Side-chain replacements in a nanobody against a bacterial HIT domain-containing protein

Target, a bacterial HIT domain-containing protein: MSFSLHPTLKKDCIELGQLELCRVLLMNDSQFPWLILVPKRENITEIHQLSTTDQQQLIRESSFIAEKLAGLFQADKMNIAALGNMVPQLHIHHVVRYKTDKA

Starting nanobody, numbered sequentially rather than by an antibody scheme: QVQLVESGGGLVQPGGSLRLSCAASGFVFFLFNMNWVRQPPGKGLEWVSDINNQDGETTYVDSVEGRFTIIRDNDKKMVYLQMTSLKTEDTAVYYCAKDGMDGEPGEFDHEGQGTQVTVSS

Backbone model:
Amino acid sequence: MSFSLHPTLKKDCIELGQLELCRVLLMNDSQFPWLILVPKRENITEIHQLSTTDQQQLIRESSFIAEKLAGLFQADKMNIAALGNMVPQLHIHHVVRYKTDKA
Amino acid sequence: QVQLVESGGGLVQPGGSLRLSCAASGFVFFLFNMNWVRQPPGKGLEWVSDINNQDGETTYVDSVEGRFTIIRDNDKKMVYLQMTSLKTEDTAVYYCAKDGMDGEPGEFDHEGQGTQVTVSS
Repeated sequence: MSFSLHPTLKKDCIELGQLELCRVLLMNDSQFPWLILVPKRENITEIHQLSTTDQQQLIRESSFIAEKLAGLFQADKMNIAALGNMVPQLHIHHVVRYKTDKA
Repeated sequence: QVQLVESGGGLVQPGGSLRLSCAASGFVFFLFNMNWVRQPPGKGLEWVSDINNQDGETTYVDSVEGRFTIIRDNDKKMVYLQMTSLKTEDTAVYYCAKDGMDGEPGEFDHEGQGTQVTVSS
């Protein structure tokens, strides 16, 4: 088995499906649309550890997700970030935001 | 793996109606625009209709405008084609397809086995 999703991500998210490189997760109990992309690569904790080809594919898939979420939810902005110090597995947040949201 | 399974085809007389169904799995359905394409006997594929993922806006090839309606159900991961006022030239194998991720309209990633529609008196 080369790839498995971190247990915390399994617990905290609903898996919606996958793209070519990434699994697509929905954040549980979120107040706003919040998807997470997880590259299906073993032992990857950072974007720079991916091959150049996979880094390019990641940005392509992230851009697709962002475009679709922004259109579907009429976003004012997309917040995109690789955050977290408790789950080492690389995962990229995609969060719909509005001008009326408090910072 | 992406799977698209078409059904609902059959033999129908001109002027009749049919509703085609497409069951989708293996991809994040609600993120993709969905299409119907068809292959008439002895001809290449021709695009029929699409429905976008954002507001459900639909477009149609001129020859079916006003007669066919594409519908999507994101909860059930289904696409439908409601066909009315069928003509003999609508005879074809009908395929459901999703748009490619690169965002080019009319480029299709996957097709199922299709469903045969035969319009004949």

All structures and binding outcomes described here were predicted computationally, and none came from an assay.

The first step made M101E and E104D in the binder's third loop, CDR3. Met101 had rested against Arg60, Glu61 and Phe64 on a target helix, while Glu104 had no lasting contact. With these replacements, the binder was expected to bind far less tightly, and the starting design remained the parent sequence. No reliable pose emerged, but a carboxylate at 101 would probably suit neither the aromatic Phe64 nor the acidic Glu61.

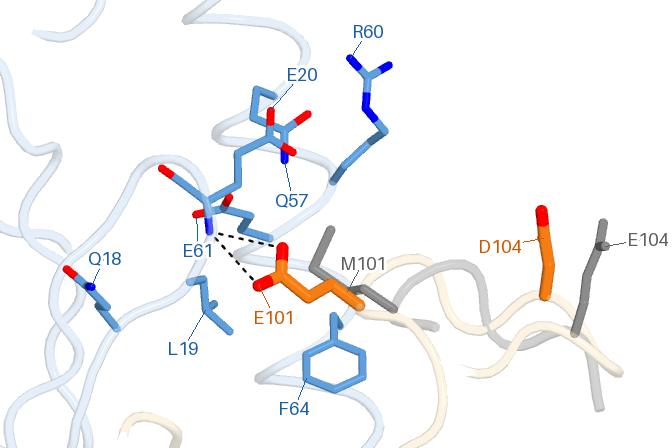
M101E and E104D with target Arg60, Glu61 and Phe64; old side chains are gray, new ones orange and target residues blue. Here and below, any dashes link polar atoms that lie close in one sampled model; the text counts only contacts that most of the models share.

The next step made G26L and F30V in CDR1. Gly26 had no steady partner, and Phe30 lay against target Leu16 and Leu72. Predicted binding suffered, and the pair was dropped. The variant could not be placed with confidence; valine may be too short to span the two leucines.

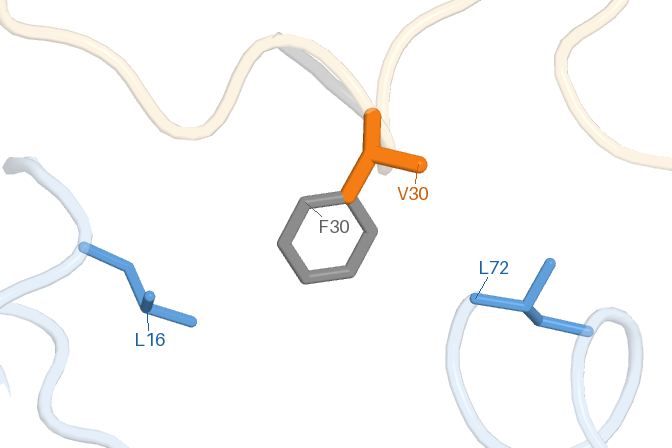
F30V with target Leu16 and Leu72.

F32K and D102Y replaced a ring that touched target Leu19 and Phe64 and an aspartate that formed a salt bridge with target Arg60. Together they were expected to lower affinity greatly, and neither was kept. The new contacts were uncertain, although placing a charge in a nonpolar patch while removing an ion pair could account for the result.

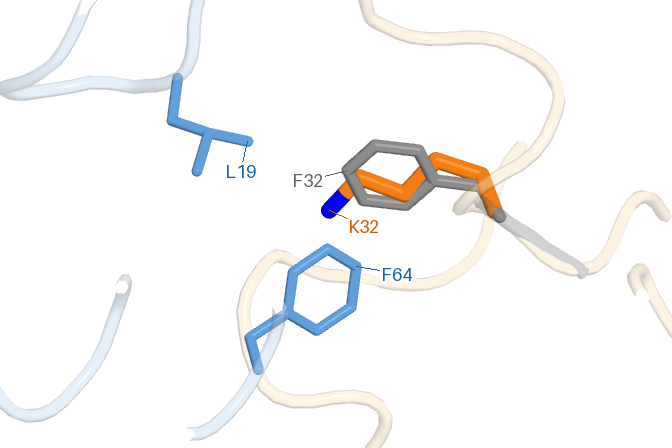
F32K overlaid on the parent's pose, with target Leu19 and Phe64.

V28N was paired with M101F. Val28 had covered the target's strand residues Leu16, Gly17 and Val24, and Met101 the helix around Phe64. Relative to the parent sequence, the pair sharply weakened the modelled association and was discarded. No dependable complex was obtained. Asparagine may be too polar for the strand surface, or phenylalanine too rigid to stand in for methionine.

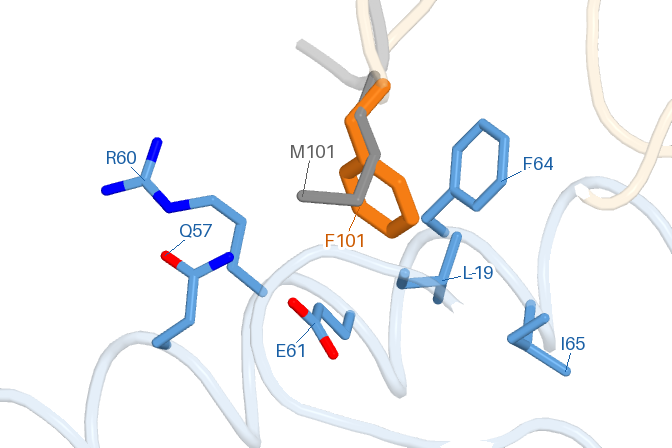
M101F overlaid on the parent's pose, with target Arg60, Glu61 and Phe64.

Q54G removed a CDR2 side chain that touched target Gly71, and E107Y changed a CDR3 residue with no regular contact. The binder was expected to bind about as tightly, so the parent sequence was retained. Gly54 only grazed target Leu72 and Tyr107 found no steady partner, suggesting that the glutamine had contributed little.

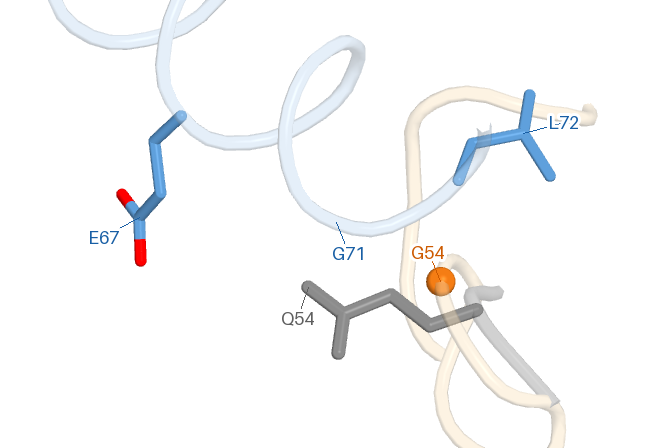
Q54G with target Glu67, Gly71 and Leu72.

V28T, L31Y and Q54P altered residues that had touched the target's strand surface, Phe64 and Gly71, respectively. Computed binding suffered greatly, and all three were set aside. Without a trustworthy pose the cause was unclear, though tyrosine might crowd the target helix and proline might distort CDR2.

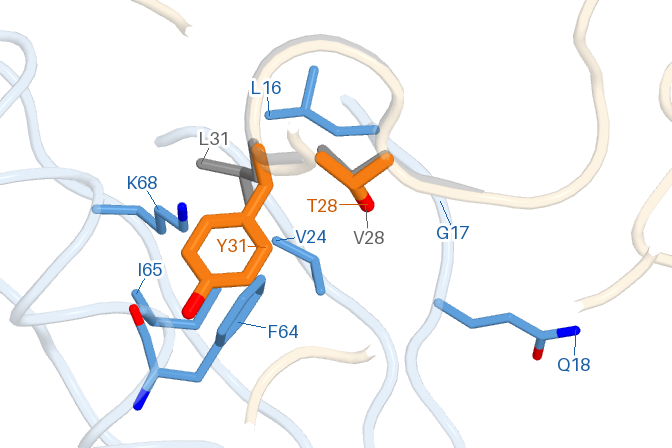
L31Y and V28T overlaid on the parent's pose, with target Leu16, Val24, Phe64 and Lys68.

G26Q and Q54Y enlarged the unengaged Gly26 and the glutamine beside target Gly71. These replacements were expected to lower affinity and were not adopted. The binding geometry was unresolved, so contacts offered no explanation. Both variants that replaced Gly26 fared worse, hinting that its backbone flexibility may matter.

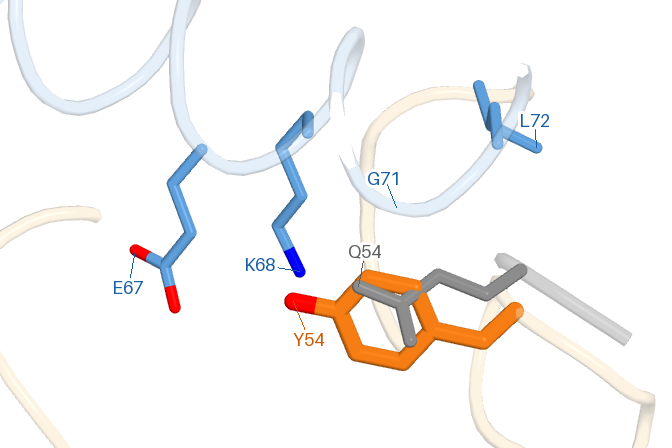
Q54Y with target Lys68, Gly71 and Leu72.

L31D, F32V and D102W followed. Leu31 and Phe32 had both leaned on target Phe64, with Phe32 also reaching Leu19, and Asp102 had paired with target Arg60. The binder was expected to bind much less tightly, and the parent sequence stood. No clear pose was found; adding a charge and shrinking a ring probably eroded the nonpolar cover over Phe64.

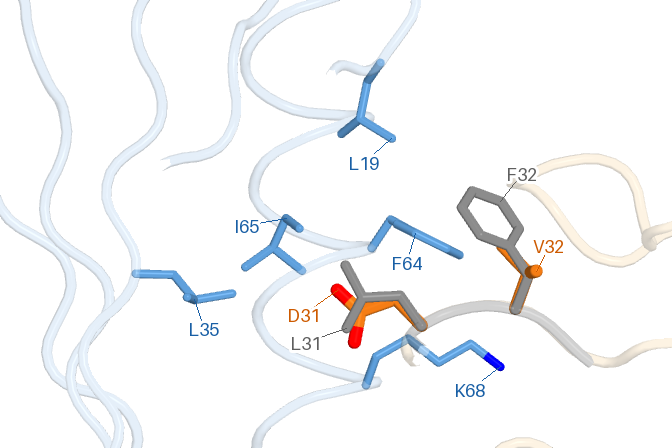
L31D and F32V overlaid on the parent's pose, with target Leu19, Phe64 and Lys68.

V28E and D102W changed the valine on the target's strands and the aspartate facing its Arg60. Predicted binding suffered severely, and the variant was rejected. Its placement was uncertain, but burying glutamate against target Leu16 and Val24 would likely be costly, and tryptophan cannot form the salt bridge.

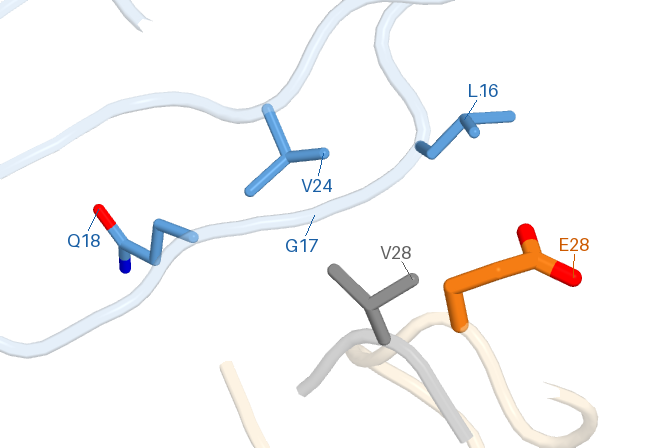
V28E with target Leu16, Gly17 and Val24.

D102W was then combined with F30L, affecting the ion pair with target Arg60 and the ring between target Leu16 and Leu72. The combination was expected to lower affinity steeply and was not kept. New contacts could not be assigned. Leucine preserves hydrophobicity but offers less surface than phenylalanine, although D102W could equally have been responsible.

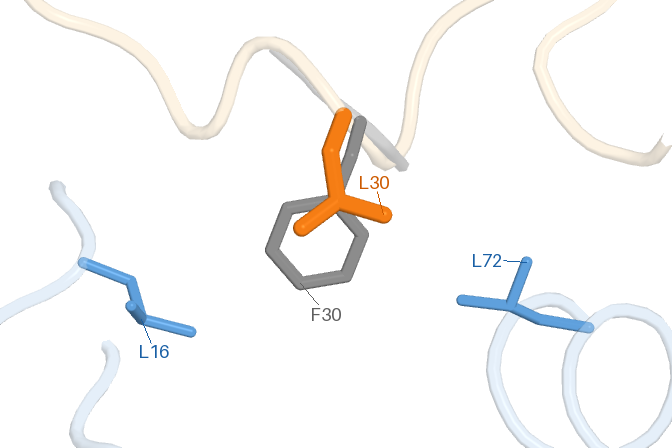
F30L with target Leu16 and Leu72.

The next step made F32Y, E57K and M101A. Phe32 and Met101 had both bordered target Phe64, whereas binder Glu57 had no persistent contact. Relative to the parent sequence, the set greatly weakened the computed association and was dropped. The model gave no firm pose. Alanine would probably leave a gap at the helix, and the tyrosine hydroxyl might lack a polar partner.

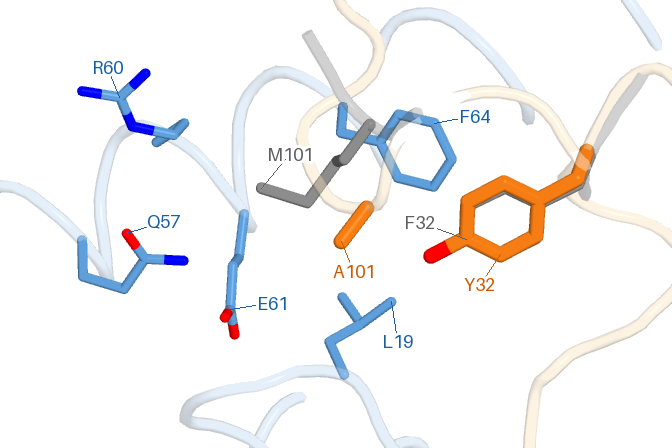
M101A and F32Y overlaid on the parent's pose, with target Leu19, Arg60, Glu61 and Phe64.

L31Q and F32M replaced the adjacent CDR1 residues that together covered target Phe64 and Leu19. With them, the binder was expected to bind far less tightly, and neither was retained. Although the arrangement was indeterminate, a polar amide and a flexible thioether plausibly matched this patch less well than leucine and a flat ring.

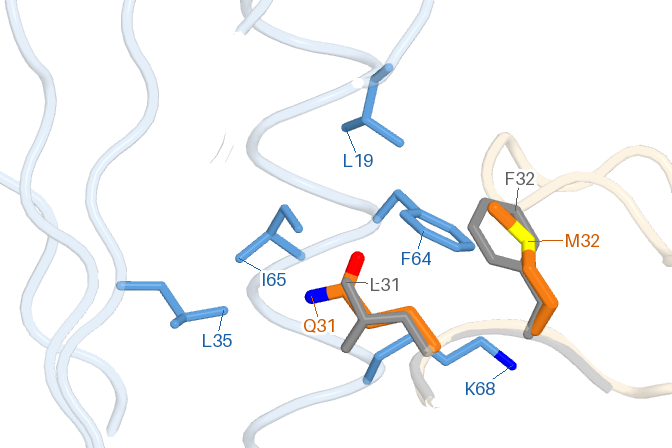
L31Q and F32M overlaid on the parent's pose, with target Leu19, Phe64 and Ile65.

F27V, L31I and D102F came next. Phe27 had only brushed target Leu16 and Gln18, while Leu31 met target Phe64 and Asp102 met target Arg60. Modelled binding suffered heavily, leaving the parent sequence unchanged. No credible pose resulted, and the altered branching at 31 could not be separated from the lost ring or the lost charge.

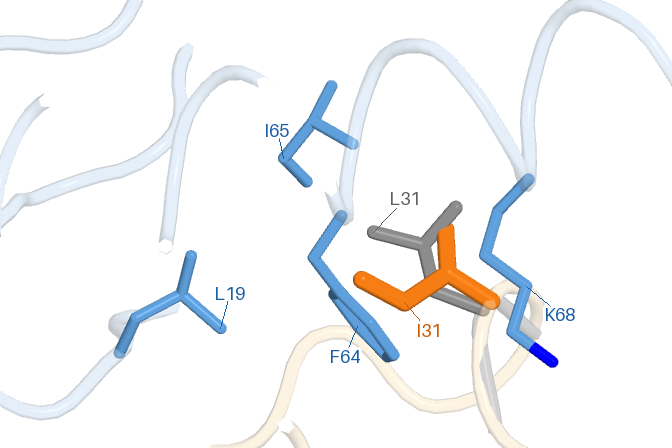
L31I with target Leu19, Phe64, Ile65 and Lys68.

V28P and Q54K replaced the valine lying over target Leu16, Gly17 and Val24 and the glutamine next to target Gly71. They were expected to raise affinity greatly, and this variant became the parent sequence. Pro28 settled against target Leu19 and Val24, Lys54 kept the Gly71 contact, and binder Gly26 gained a backbone-to-backbone hydrogen bond with Gln18 in a target strand. The compact, nonpolar proline may have held CDR1 in a shape suited to that pairing, although its effect was not isolated from the lysine's.

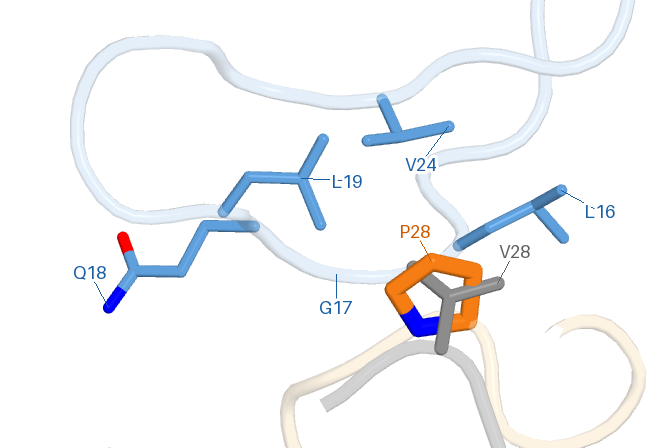
V28P with target Leu16, Gln18, Leu19 and Val24.

P28W, F30I and N53E were made in this new background. Pro28 had touched target Leu19 and Val24, Phe30 had touched target Leu16 and Leu72, and Asn53 had hydrogen-bonded to target Lys68. Relative to the parent sequence, they strongly weakened the predicted association and were discarded. The complex was poorly defined. Tryptophan may have been too bulky at 28, and any attraction between Glu53 and Lys68 apparently did not compensate.

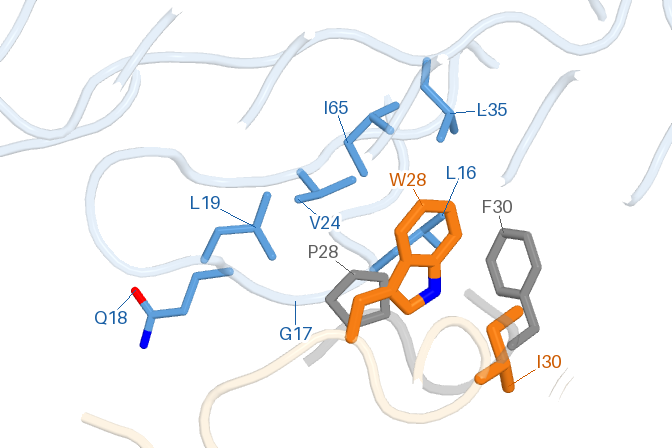
P28W and F30I with target Leu16, Leu19 and Val24.

N53W, E104I and E107Y replaced the asparagine bonded to target Lys68 and two CDR3 glutamates without steady contacts. The binder was expected to bind more tightly, and all three entered the parent sequence. Trp53 lay against target Lys68 and Leu72. Binder Leu31 regained its packing against target Phe64 and formed a hydrogen bond from its backbone to Lys68, while binder Lys54 bonded to the backbone of target Gly71. The indole probably suited the leucine and the lysine's aliphatic stem. Ile104 and Tyr107 remained unengaged, but an indirect contribution could not be excluded.

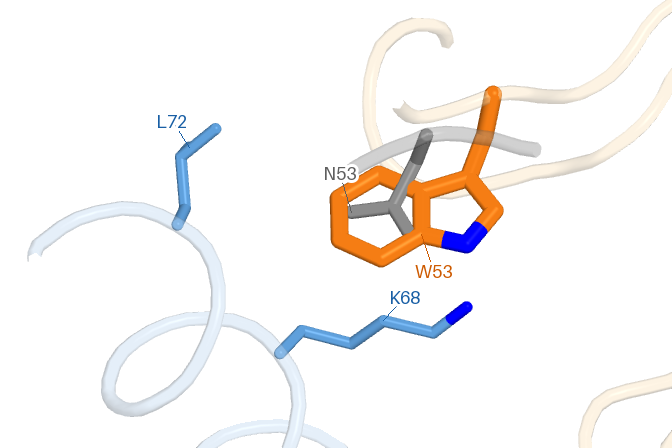
N53W with target Lys68 and Leu72.

F30W and D102Y changed the ring spanning target Leu16 and Leu72 and an aspartate that by now had no stable contact. Predicted binding suffered greatly, and neither was carried forward. Trp30 kept Leu72 but lost Leu16, while Tyr102 rested against target Arg60. Since no steady salt bridge remained to be broken, a poor fit of the larger ring at 30 was plausible, though tyrosine may also have contributed.

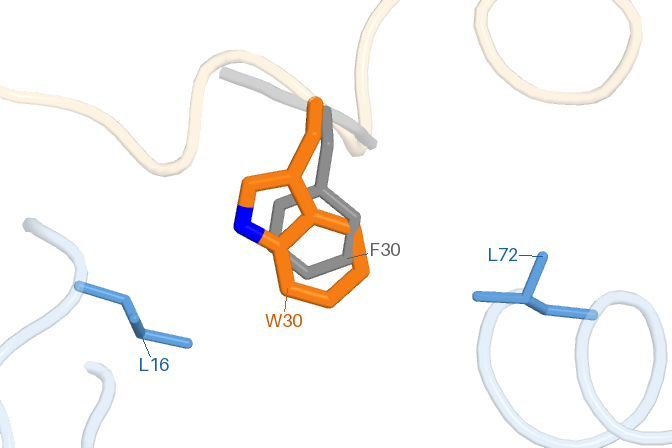
F30W with target Leu16 and Leu72.

P28I and F30R replaced the proline on target Leu19 and Val24 and the phenylalanine on target Leu16 and Leu72. They were expected to lower affinity sharply and were rejected. Ile28 touched target Gly17 and Val24, Arg30 scarcely reached Leu72, and the backbone bond between binder Gly26 and target Gln18 disappeared. CDR1 had probably lost both a conformational restraint and a hydrophobic anchor.

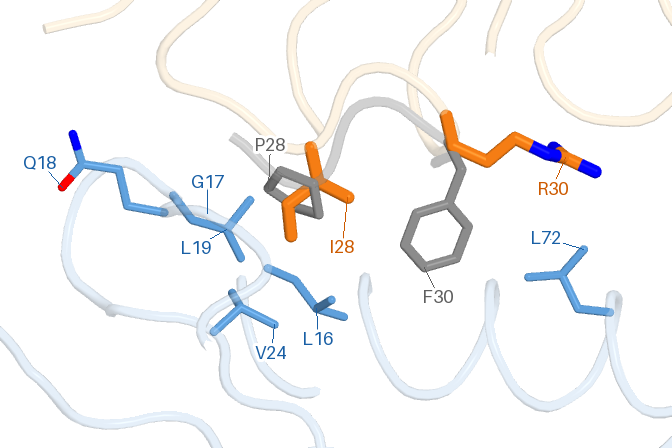
P28I and F30R with target Leu16, Gln18, Val24 and Leu72.

The best design overall carried V28P, N53W, Q54K, E104I and E107Y. It was predicted to bind far better than the starting nanobody, with moderate confidence in its modelled interface.

Final nanobody: QVQLVESGGGLVQPGGSLRLSCAASGFPFFLFNMNWVRQPPGKGLEWVSDINWKDGETTYVDSVEGRFTIIRDNDKKMVYLQMTSLKTEDTAVYYCAKDGMDGIPGYFDHEGQGTQVTVSS

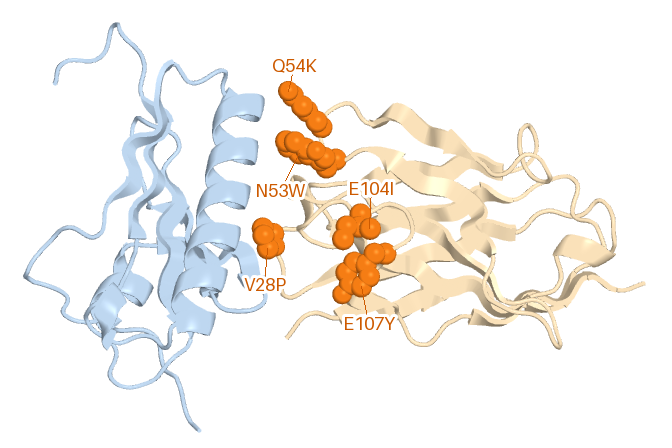
The final complex, with the target pale blue, the binder pale orange and side chains that differ from the start as orange spheres.

Taken together, the predictions favored a largely hydrophobic binder surface secured by hydrogen bonds involving backbone atoms. At the target's strands and adjoining loop, they favored a compact proline at 28 against Leu19 and Val24, with glycine at 26 pairing with Gln18. Toward the helix, they favored phenylalanine at 30 between target Leu16 and Leu72, and binder Leu31, Phe32 and Met101 around target Phe64. In CDR2, the preferred combination was a large aromatic at 53 over target Lys68 and Leu72 and a lysine at 54 bonding to the backbone of target Gly71.

The predictions disfavored variants with polar or bulky residues at 28, and every variant that altered 30, 31, 32 or 101, even conservatively. Variants with an aromatic residue in place of Asp102 also fared poorly, although its salt bridge did not persist. Because replacements were always made in groups, these preferences for individual positions remain inferences.